The target was a bacterial Immunity protein 35 domain-containing protein.

Target sequence: MVTRNQARHLVRSQLKGCTAEIGCEVEIIDSATLERPLGWVFFYQSREFLLTGNSSSRLAGNAPLIVNRHSGRISVTGTAEPVEEYIARYEASLASGAD

Starting minibinder sequence: SKEDEDALFILAYLLAEILGKFLTFKPGIDFVKEQGISLKEALKKVKELMKKYPGLRPNEVDYQGGDGQGSEEEVDEIVEEFRKFLKEQ

All structures and binding effects here were computed rather than measured, and they may be mistaken.

## Variant 1: Y13→Q

Y13, in the binder's first helix, hydrogen-bonded to target T79. Y13→Q was predicted to make the binder bind worse. The variant could not be placed reliably on the target, so its contacts offered no explanation, although glutamine may have lacked the reach and rigid ring of tyrosine. The starting design remained the current lead.

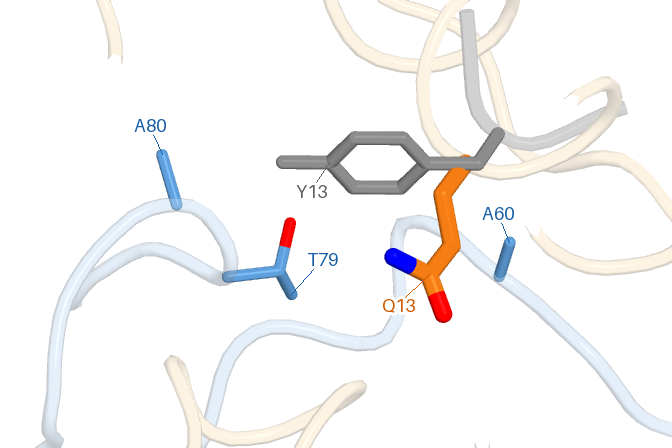
Y13→Q near target A60, T79 and A80, with the old side chain gray, the new one orange and target residues blue. Throughout, dashed lines are the polar contacts of just the one model drawn; only those that persist from model to model count as bonds in the text.

## Variant 2: G66→N

Binder loop residue G66 formed backbone hydrogen bonds with target G78 and V83. After G66→N, predicted binding held about steady against the current lead. The asparagine bonded to the backbone of target E81 instead, probably trading one attachment for another of similar worth. It was not kept.

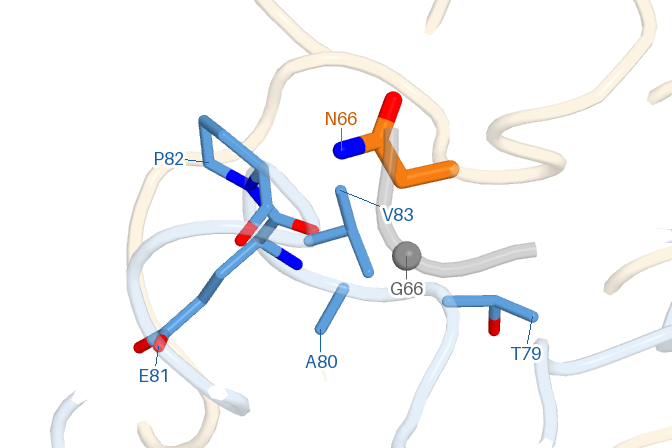
G66→N near target T79, A80, E81, P82 and V83, with the old binder overlaid on the new pose.

## Variant 3: D67→V

D67, in the same binder loop, only grazed target T79 and E81. D67→V appeared to improve modelled binding greatly, and this variant became the current lead.

The valine lay against target A80 and formed a backbone hydrogen bond with T79. Nearby, binder V61 gained a bond to target R58, and binder D62 reached target Q45 and F49. A small hydrophobic side chain probably suited A80 better than an acid close to the acidic E81, and valine's branching may have steadied the loop.

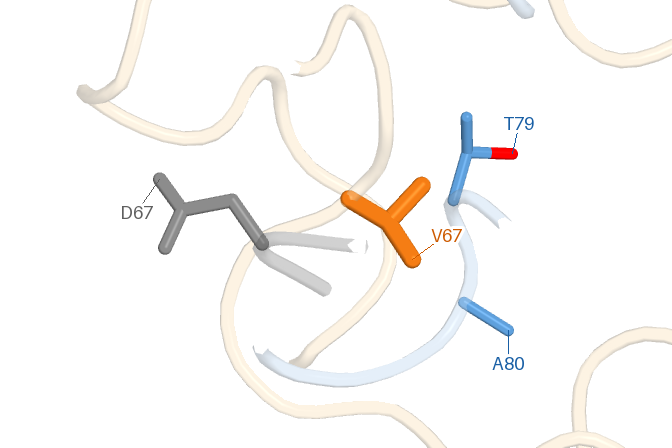
D67→V beside target T79 and A80, with the old binder overlaid on the new pose.

## Variant 4: T24→I/Q64→N

Binder loop residue T24 rested against target S57 and L59. Binder Q64, also in a loop, touched target P64, T79 and V83 and hydrogen-bonded to the backbone of G78, E81 and V83. With T24→I/Q64→N, the binder was predicted to grip the target less well, and the pair was dropped.

I24 kept only target L59, and N64 only target P64, while binder E5 and F25 lost target S55. Asparagine was probably too short to reach its former partners, but either replacement could have caused the decline.

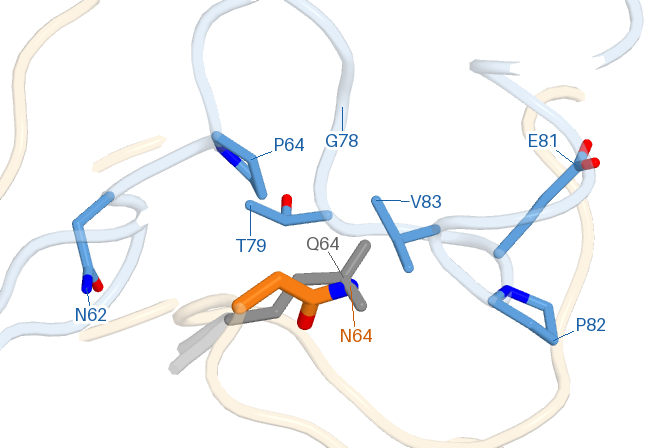
Q64→N among target N62, P64, G78, T79, E81, P82 and V83.

## Variant 5: F9→E

F9, in the binder's first helix, lay against target R58 and A60. F9→E made computed binding much worse, so phenylalanine stayed.

The glutamate formed a salt bridge with R58 but lost A60. Binder E5, E17 and K21 also lost their polar links to target S55, T79 and E21, respectively. A new charge pair apparently could not replace a ring covering both the arginine and the alanine.

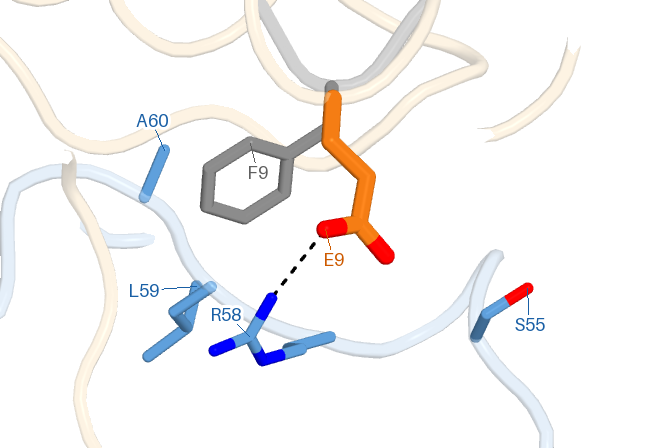
F9→E beside target S55, R58, L59 and A60.

## Variant 6: F9→R/F22→V

This variant replaced binder F9, the ring against target R58 and A60, along with loop residue F22, which touched a broad target patch including I22, V26, Y44, L59, G61 and N62. Predicted binding deteriorated relative to the current lead, and neither replacement was kept.

R9 lost its contact with A60 and put a positive charge beside target R58, while V22 reached only target I22, L59 and N62. Charge repulsion and reduced packing were both plausible causes.

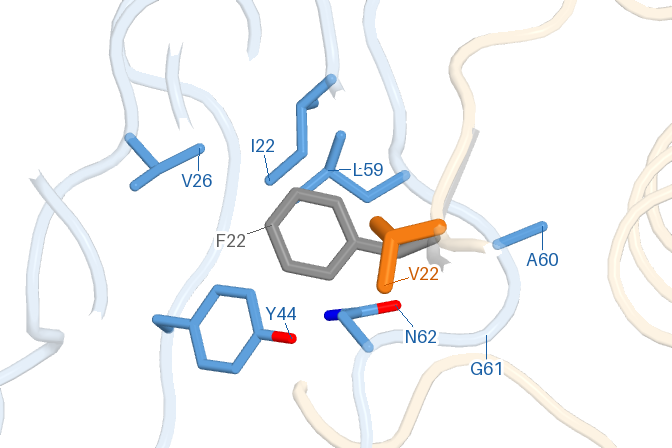
F22→V facing target I22, V26, Y44, L59, A60, G61 and N62.

## Variant 7: Q64→N/G66→H

In the current lead, loop residue Q64 bonded to the target backbone at G78, E81 and V83, while binder G66 merely brushed target T79. Q64→N/G66→H appeared to have little effect on modelled binding and was not carried forward.

N64 again retained only target P64, but H66 settled against T79. The histidine may have offset a loss, or the glutamine's bonds may have mattered less than the structure suggested.

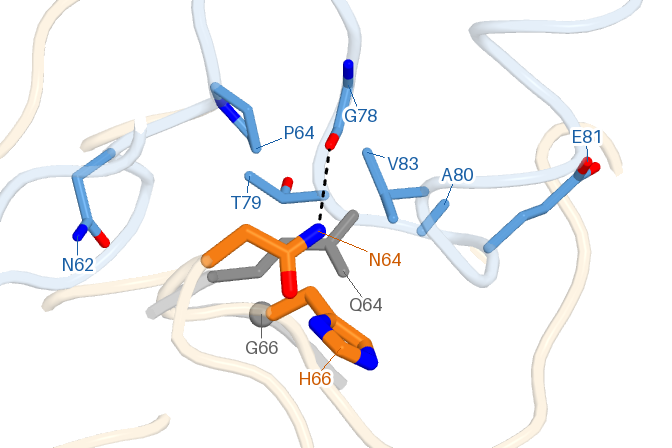
Q64→N/G66→H near target N62, P64, G78, T79, A80, E81 and V83.

## Variant 8: F9→Q/V61→Q

Binder F9 covered target R58 and A60, and the backbone of binder loop residue V61 hydrogen-bonded to R58. With F9→Q/V61→Q, the predicted grip was far weaker, and the current lead stood.

Q9 made only glancing contact with target S55 and R58, and Q61 found no stable partner. The replacements were not separated, but every variant lacking F9 had fared worse, whether the substitute was acidic, basic or neutral. That suggested a need for its hydrophobic ring.

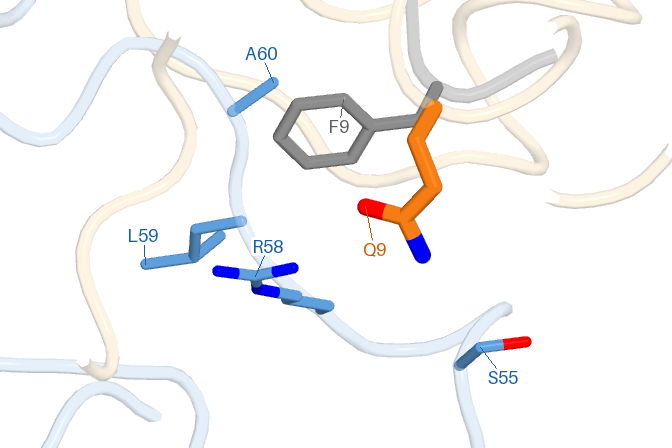
F9→Q beside target S55, R58, L59 and A60.

## Variant 9: F25→V/G70→M

F25, in the binder's second helix, touched target S55 and S56 and shared a backbone hydrogen bond with S56. Binder loop residue G70 scarcely reached target A80 and E81. F25→V/G70→M was predicted to make the binder bind better, and both replacements joined D67→V in the current lead.

V25 still touched S56, and the backbones of binder M70 and G68 now bonded to target A80. Binder Y13 also gained target G61. Replacing a flexible glycine may have ordered the loop, and the small serines may have had little use for a large ring, but neither replacement could be credited alone.

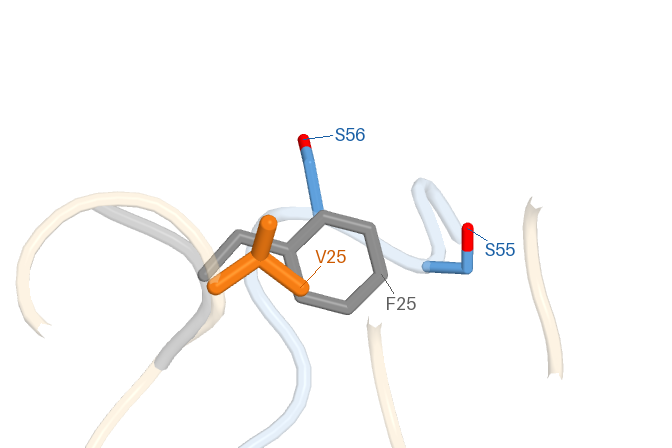
F25→V beside target S55 and S56.

## Variant 10: S71→R

Binder loop residue S71 sat at the fringe of target A80 and E81. After S71→R, computed binding stayed level with the current lead, which was retained. The arginine remained just as peripheral and formed no salt bridge with E81, suggesting that an opposite charge nearby was not enough without suitable geometry.

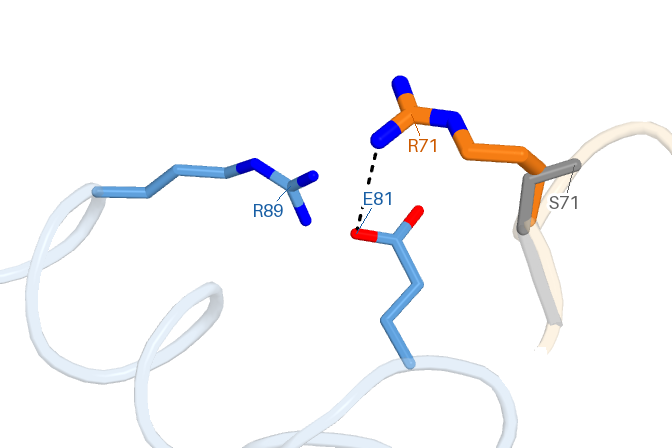
S71→R near target E81 and R89.

## Variant 11: G68→M/E72→Y

Binder loop residue G68 made backbone hydrogen bonds with target T79 and A80. E72, in the binder's fourth helix, touched and hydrogen-bonded to target E81 and Y86, despite sharing E81's charge. G68→M/E72→Y appeared to impair modelled binding and was set aside.

M68 touched A80 but lost the backbone bond to it. Y72 lost Y86 and only skimmed A80 and E81. These losses probably outweighed any relief from charge repulsion, although each replacement's share was unknown.

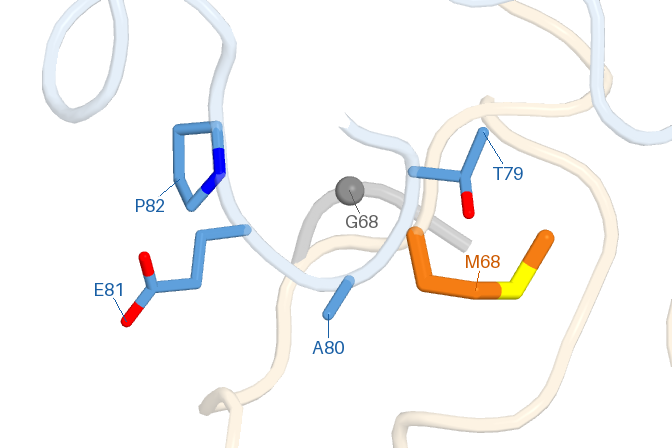
G68→M beside target T79, A80, E81 and P82.

## Variant 12: Y63→F

Binder loop residue Y63 rested on target I29, A32 and F43. With Y63→F, the binder was expected to grip about as well as before, and tyrosine was retained. Phenylalanine covered the same hydrophobic patch, implying that the hydroxyl contributed little.

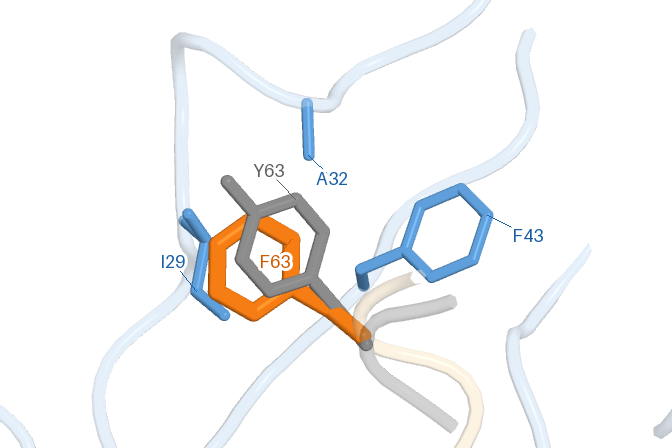
Y63→F against target I29, A32 and F43.

## Variant 13: F22→P/P27→Q

Binder loop residue F22 contacted target C18, I22, V26, Y44, L59, G61 and N62, whereas P27, in the binder's second helix, had no lasting target contact. F22→P/P27→Q made predicted binding better, and the variant became the current lead.

P22 touched only G61 and N62, but Q27 hydrogen-bonded to the backbone of target I22. Binder K21, V25 and K26 also gained bonds to the target backbone at E21, R58 and S56, respectively. Because proline restricts backbone shape, adding one and removing another may have reshaped this segment so that hydrogen bonds more than repaid the lost packing. The gain belonged to the pair.

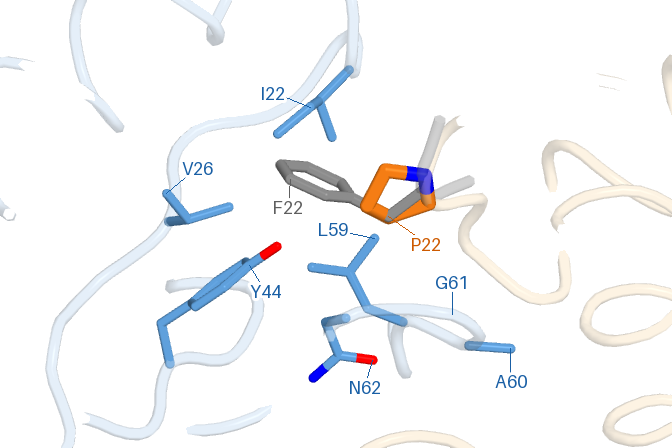
F22→P facing target I22, V26, Y44, L59, A60, G61 and N62.

## Variant 14: E5→T

E5, in the binder's first helix, by now made only faint contact with target S55. After E5→T, predicted binding was essentially unchanged from the current lead, and the replacement was not adopted. Threonine was equally marginal, suggesting that this position carried little of the interface.

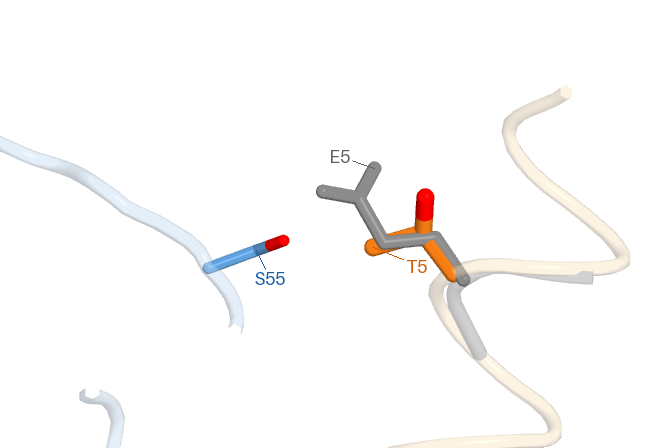
E5→T near target S55.

## Variant 15: V25→E

V25, in the binder's second helix, touched target S56 and shared a backbone hydrogen bond with R58. V25→E appeared to leave computed binding about the same, so valine stayed.

Glutamate preserved those contacts, reached target S55 and added a backbone bond to S56. The extra contacts brought no clear benefit, perhaps because partly shielding a charge from water carries a cost.

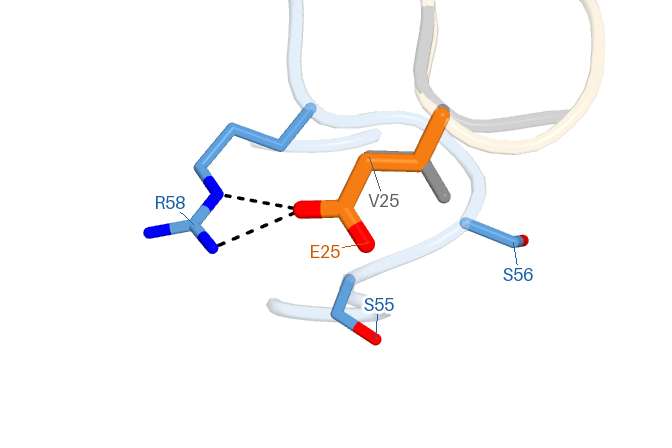
V25→E beside target S55, S56 and R58.

## Variant 16: Y63→P/Q64→E

Binder Y63 lay on target I29, A32 and F43. Its loop neighbor Q64 touched target P64, T79 and V83 and bonded to the backbone of G78 and E81. With Y63→P/Q64→E, the modelled grip was about the same, and the current lead was kept.

Proline reached the same patch as tyrosine. E64 lost the hydrogen bonds, consistent with losing the amide donor, and exchanged V83 for target F43. The preserved packing may have been enough to hold the loop.

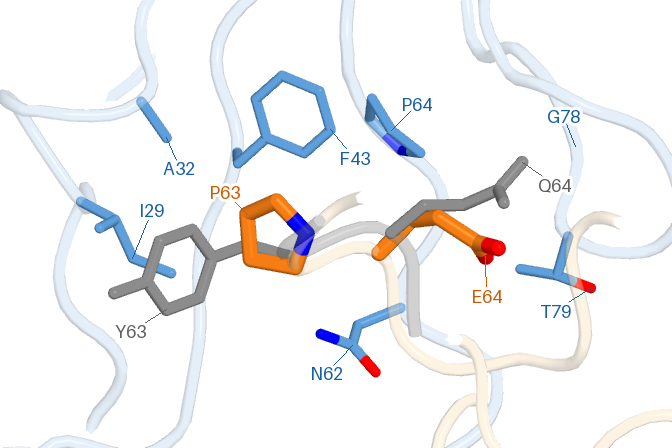
Y63→P/Q64→E among target I29, A32, F43, N62, P64, G78 and T79.

## What the predictions favored

The best design overall carried F22→P/F25→V/P27→Q/D67→V/G70→M. It was predicted to bind far better than the starting design, with a confidently modelled interface.

Final sequence: SKEDEDALFILAYLLAEILGKPLTVKQGIDFVKEQGISLKEALKKVKELMKKYPGLRPNEVDYQGGVGQMSEEEVDEIVEEFRKFLKEQ

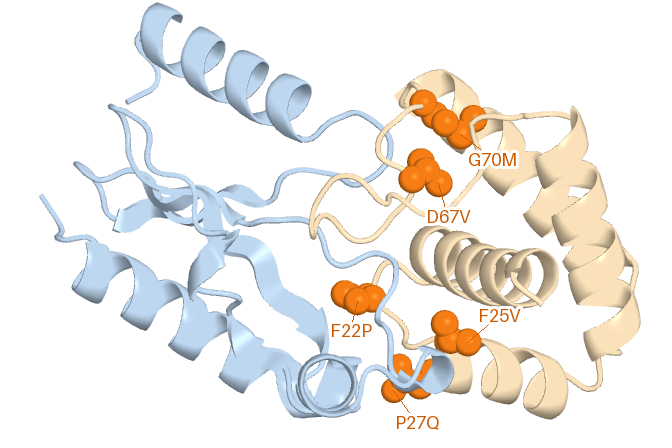
The final complex, with the target pale blue, the binder pale orange and side chains that differ from the start as orange spheres.

The predictions favored a binder that followed two target stretches, S56 to N62 and G78 to E81, with hydrogen bonds to their backbones. Along the first, they favored a hydrophobic ring at binder position 9, over target R58 and A60. Binder residues 21 to 27 supplied hydrogen bonds there and around target E21 and I22, doing best with proline at 22 paired with glutamine at 27. Along the second, the clearest preference was for valine over aspartate at binder position 67, against target A80. Methionine at 70 was favored together with valine at 25, and tyrosine at 13 was worth keeping against target T79.

Binder positions 5 and 71 tolerated the replacements tried, and 25 accepted glutamate. Position 63 met target I29, A32 and F43 with an aromatic ring or, alongside Q64→E, with proline. The predictions argued against charged or polar replacements for binder F9, glutamine at 13, and the pairs T24→I/Q64→N and G68→M/E72→Y. They did not reward adding a salt bridge or removing a like charge when that cost existing packing and hydrogen bonds.